# Minibinder variants against the K-box domain of AGL11

The target was the K-box domain of the Agamous-like MADS-box protein AGL11 from Vitis vinifera.

Target sequence: AQYYQQESAKLRQQIQMLQNSNRHLMGDSLASLTVKELKQLENRLERGITRIRSKKHELLLAEIEYLQKREIELENESVYLRTKIAEVERL

Starting binder: DKPADDVNDAIDDTADSDDGNEEDAKRMHDAFFRLARAAKRAGSSPAAIRALIKMLKRLRQVFREHAEPGAEGDLRTMTAQIEEVEN

All structures and binding effects described here were computed, not measured.

## K54R/H66T

K54R/H66T made for a better predicted binder and became the working design. On binder helix 3, H66 had rested against target I52, whereas threonine met target K56 and added a backbone hydrogen bond. Binder E68 also gained a salt bridge to K56. Position 54 made no steady contact either way, so the K56 contacts seemed the likelier cause, though neither mutation was tested alone.

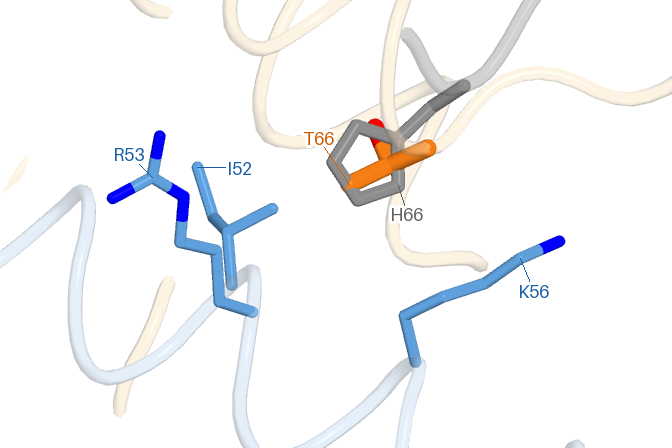
H66T beside target I52, R53 and K56, with the old side chain gray, the new one orange and target residues blue. Dashes in these pictures mark polar contacts in a single prediction; some don't hold up in repeat predictions, and the text doesn't count them.

## N8Y/D12Y/N21E/A39F

For N8Y/D12Y/N21E/A39F, the prediction was sharply reduced binding. Loop residue E21 and helix 2 residue F39 both gained contacts, but the helix 1 tyrosines gave up a hydrogen bond and a salt bridge to target R44. That helix also lost target R51, so its overall loosening may have outweighed the gains.

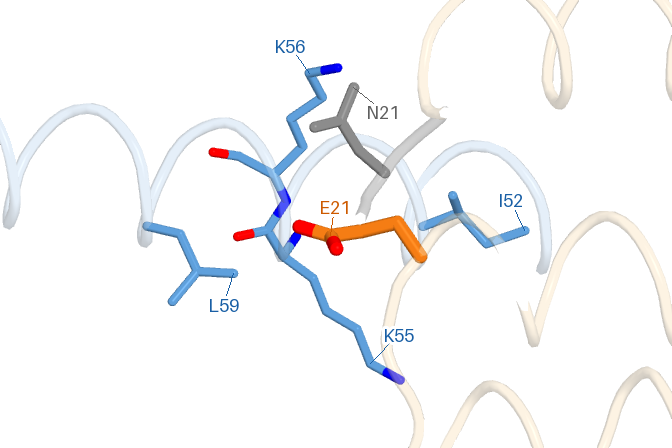
N21E with target I52, K55, K56 and L59.

## A15L/S44A

The A15L/S44A variant's modelled binding roughly paralleled that of the working design, which was kept. On helix 1, L15 reached target R47 and made a backbone hydrogen bond to R51, while loop residue A44 lost serine's bond to the target L30 backbone. These changes may have cancelled.

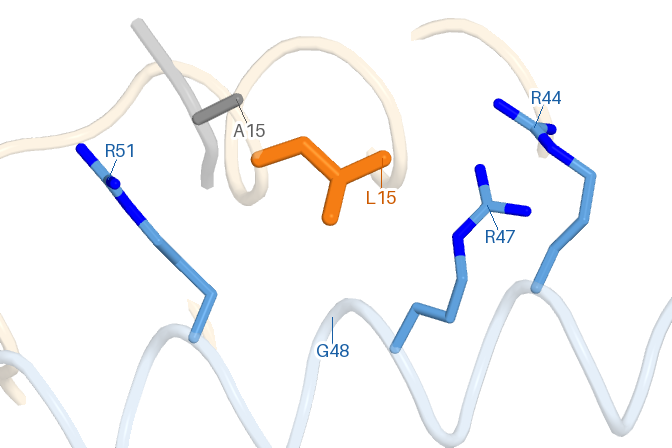
A15L with target R44, R47, G48 and R51.

## P3E/V62H

With P3E/V62H, the binder was predicted to hold the target far less firmly, and it could not be placed reliably. P3 on helix 1 had only grazed target L30, but V62 on helix 3 had sat against target I49. A larger, polar histidine plausibly fitted that hydrophobic spot poorly, although P3E could have contributed.

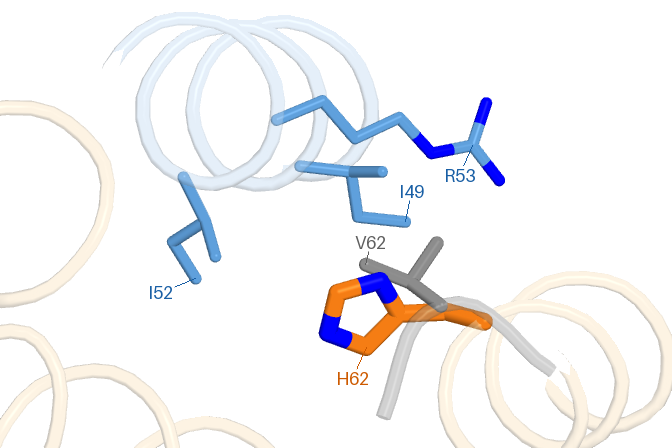
V62H with target I49, I52 and R53.

## D24F/T66Y

The computed outcome for D24F/T66Y, relative to the working design, was a large loss. F24 on helix 2 contacted target I52 and K56, while Y66 lost threonine's hold on K56. The binder shifted, and helix 1 lost contacts with target R44 and R51. Perhaps the two rings crowded the same patch.

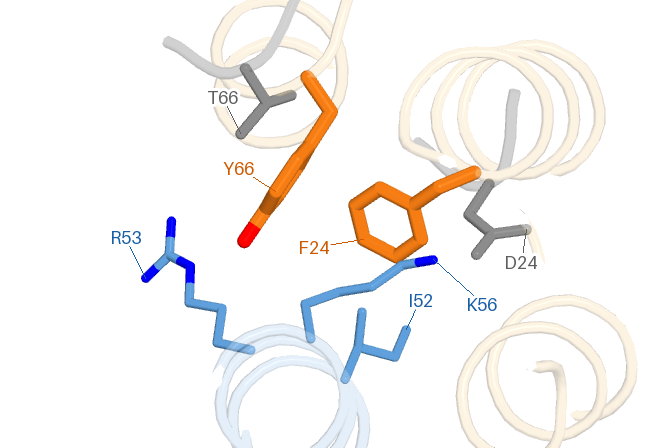
D24F/T66Y near target I52, R53 and K56, with the old binder laid onto the new pose.

## S17D/S44L

S17D/S44L made for a worse predicted binder. Both loop serines lost hydrogen bonds, S17 to target K55 and S44 to target L30, and L44 leaned on target L33 instead. Those bonds had also disappeared harmlessly with A15L/S44A, so their loss alone did not explain the decline.

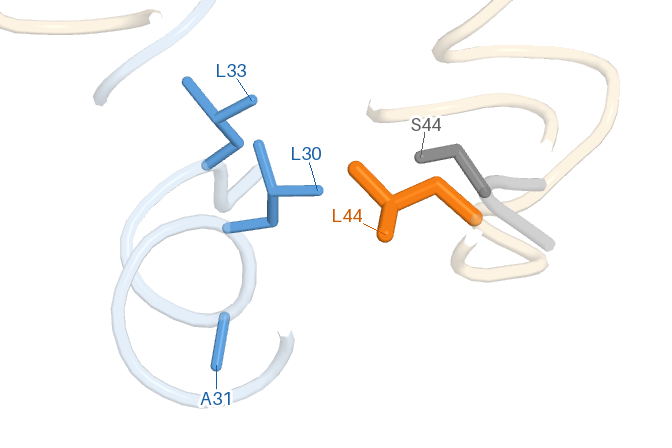
S44L with target L30, A31 and L33.

## T14V/N21T/F32V/G73E

For T14V/N21T/F32V/G73E, the prediction was essentially unchanged binding, and the mutations were set aside. Shrinking F32 on helix 2 removed most of its contact with target L41 and L45. V14 on helix 1 and T21 in the loop both engaged target I52 and K55, possibly compensating. Position 73, on helix 4, stayed out of the interface.

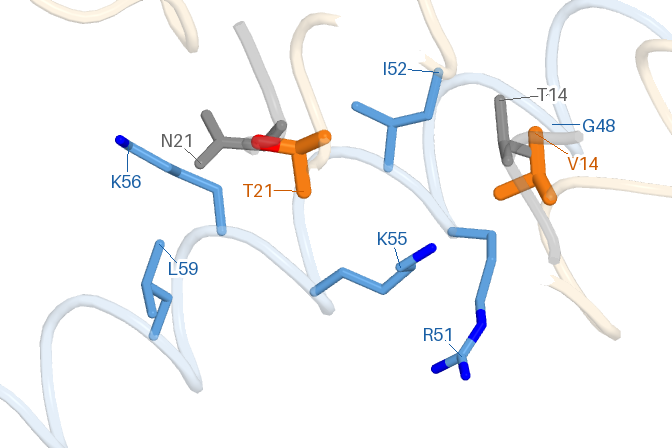
T14V/N21T with target G48, R51, I52, K55, K56 and L59.

## N21R/R58N

The N21R/R58N variant underperformed the working design in modelled binding. Binder R21 spread across target I52, K55, K56 and L59, but its loop neighbours lost their backbone bonds to K55. On helix 3, R58 had formed a salt bridge with target E46 and lain against I49. The short asparagine hardly reached either, a plausible source of the loss.

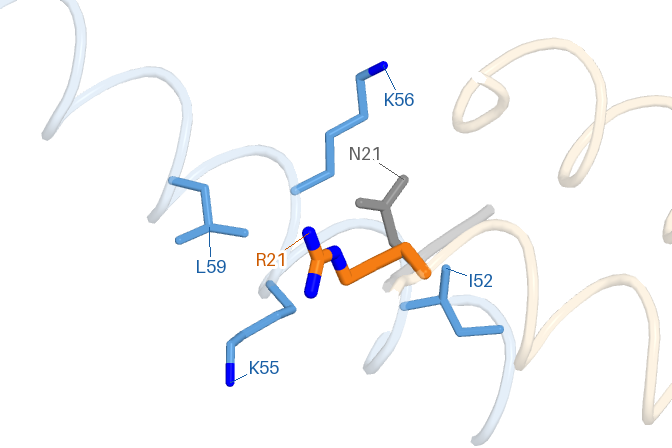
N21R with target I52, K55, K56 and L59.

## N21G/D30R/S44E/T66H

With N21G/D30R/S44E/T66H, the binder was expected to hold the target about as firmly, so the working design stood. Binder G21 lost contact with target K56, R30 on helix 2 found no steady partner, and E44 bonded to the target L33 backbone. Binder H66 touched target I52, R53 and K56 without the backbone hydrogen bond, suggesting that threonine was dispensable in this combination.

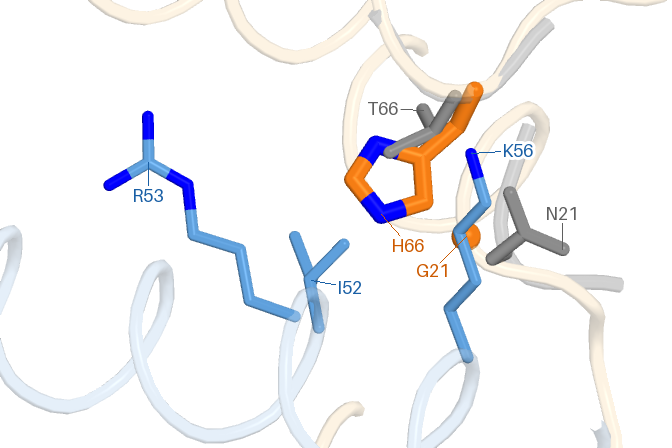
T66H and N21G near target I52, R53 and K56, with the old binder superimposed on the new pose.

## S17W/V62D

The predicted outcome for S17W/V62D was a heavy loss, with no dependable binding arrangement. Aspartate put a charge where binder V62 had met target I49, and burying a carboxylate is costly. This echoed P3E/V62H, but the bulky tryptophan in the loop could also have been responsible.

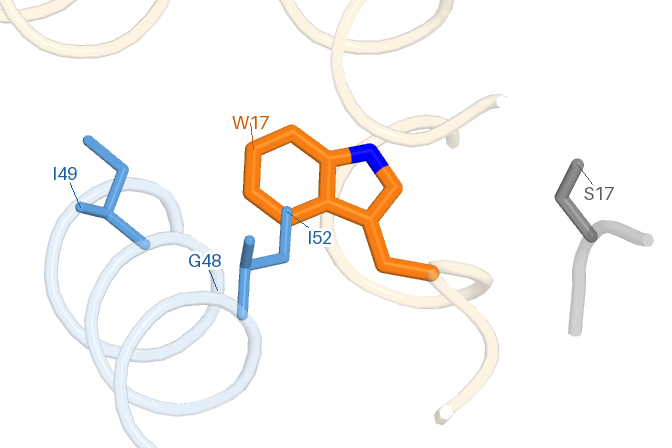
S17W with target G48, I49 and I52, the old binder overlaid on the new pose.

## D12E/D19Q

D12E/D19Q made for a practically unchanged predicted binder and was not retained. On helix 1, E12 lost the salt bridge to target R44, and in the loop Q19 lost the backbone bond to target K55. Neither interaction appeared essential, perhaps because water competes well for exposed polar groups.

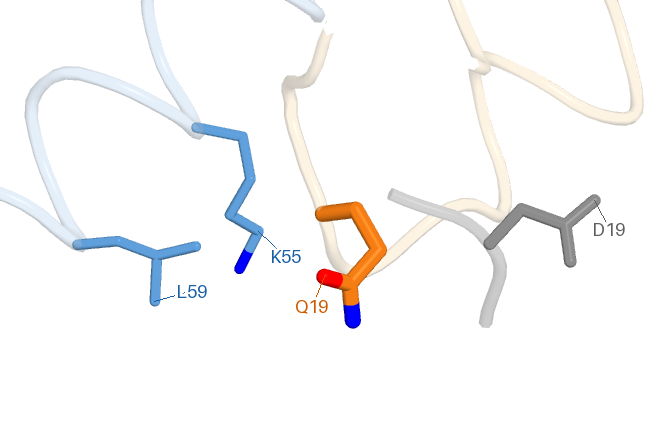
D19Q near target K55 and L59, with the old binder laid onto the new pose.

## F32Y/A42W

For F32Y/A42W, the prediction was greatly weakened binding, and no trustworthy complex emerged. On helix 2, F32 had covered target L41 and L45, and A42 had nestled against target L30 and A31. A hydroxyl among leucines or an indole in place of a methyl could each have disrupted that fit.

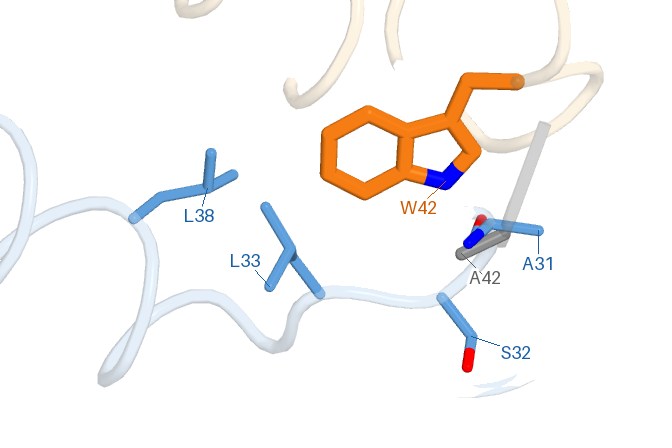
A42W with target A31, S32, L33 and L38, the old binder superimposed on the new pose.

## D19N/G20P

The D19N/G20P variant slightly outperformed the working design in computed binding and replaced it. Binder G20 had only brushed target K55, whereas proline lay against R51, I52 and K55. N19 traded its backbone bond to that lysine for a packing contact. Proline may have stiffened the loop while adding nonpolar surface, though its effect was not isolated.

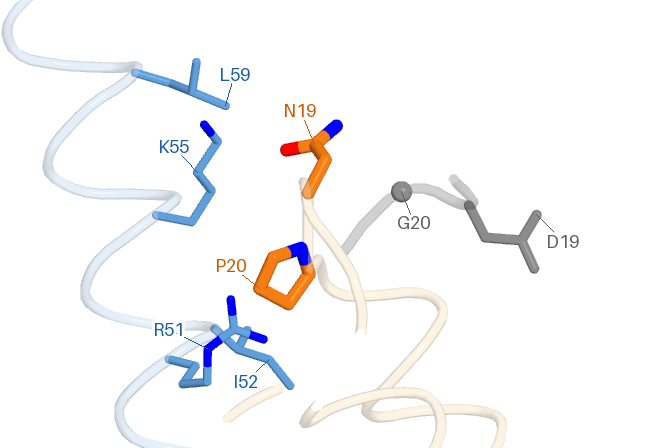
D19N/G20P near target R51, I52, K55 and L59, with the old binder overlaid on the new pose.

## A15L/D16E

With A15L/D16E, the modelled binder held the target about as firmly, and neither mutation was adopted. On helix 1, L15 again reached target R47, while position 16 remained only marginally in touch with target R51. The added leucine contact apparently counted for little.

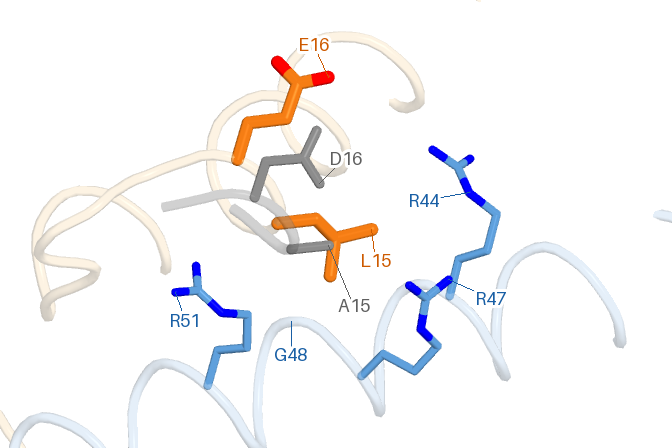
A15L/D16E with target R44, R47, G48 and R51.

## D1S/A15L/S44A/R58M

The predicted outcome for D1S/A15L/S44A/R58M was a slight gain, making this the working design. Binder M58 kept contact with target E46 and I49, giving up the salt bridge but removing a positive charge near target R53. Binder L15 met target R47, A44 met target A31, and the N-terminal S1 let go of target M26. Since A15L/S44A had been neutral earlier, relief of repulsion was a reasonable explanation, though D1S could not be excluded.

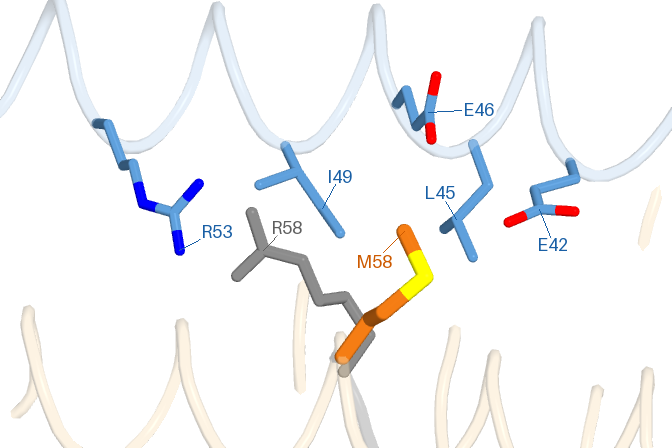
R58M with target E42, L45, E46, I49 and R53.

## V7I/I11E/P20Q/N21Y

V7I/I11E/P20Q/N21Y made for a far worse predicted binder, whose position on the target was uncertain. On helix 1, V7 and I11 had lain against target L41 and R44, while loop residue P20 had covered target R51, I52 and K55. Making positions 11 and 20 polar may have undone that packing, but extra bulk at 7 or 21 could also have mattered.

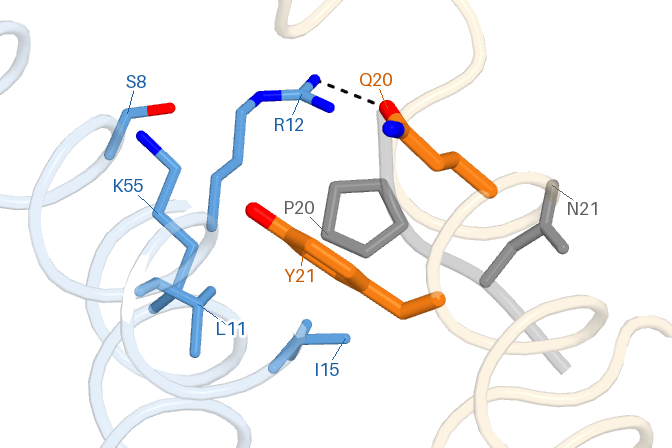
P20Q/N21Y with target S8, L11, R12, I15 and K55, the old binder laid onto the new pose.

## D1S/A15L/D19N/G20P/S44A/K54R/R58M/H66T

The best design overall combined K54R/H66T, D19N/G20P and D1S/A15L/S44A/R58M. It was predicted to bind far better than the start, with moderate confidence in its interface.

Final binder: SKPADDVNDAIDDTLDSDNPNEEDAKRMHDAFFRLARAAKRAGASPAAIRALIRMLKMLRQVFRETAEPGAEGDLRTMTAQIEEVEN

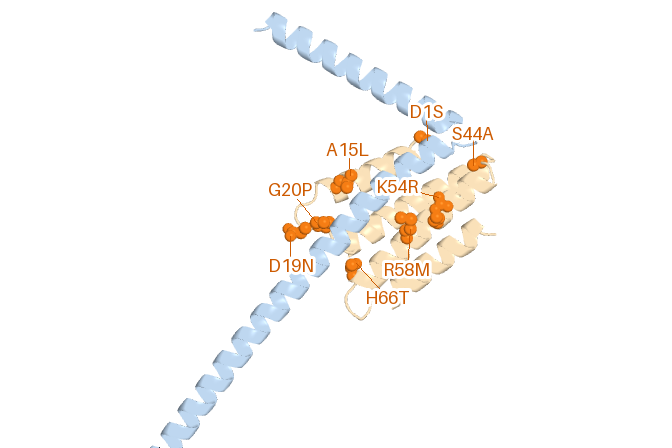
The whole final complex, with the target pale blue, the binder pale orange and side chains that differ from the start as orange spheres.

## What the predictions favored

The predictions favored nonpolar side chains along the target's helical stripe of L38, L41, L45, I49 and I52. Binder V7, M28, F32, A51, L52, M55, M58, L59 and V62 supplied them, and small alanines at 42 and 44 fitted the target loop around A31. Polar partners lined the edges: binder N8 and D12 paired with target R44, binder R54 with target E42, and binder E65 with target R53.

The better designs also carried proline at binder position 20 against target R51, I52 and K55, threonine at 66 beside target K56, and a long, uncharged side chain at 58. Because mutations always came in groups, the cautions remained inferences. The predictions disfavored combinations with polar residues at binder position 62 or at 11 and 20, a short side chain at 58, or bulkier aromatic pairs at 24 and 66 or at 32 and 42.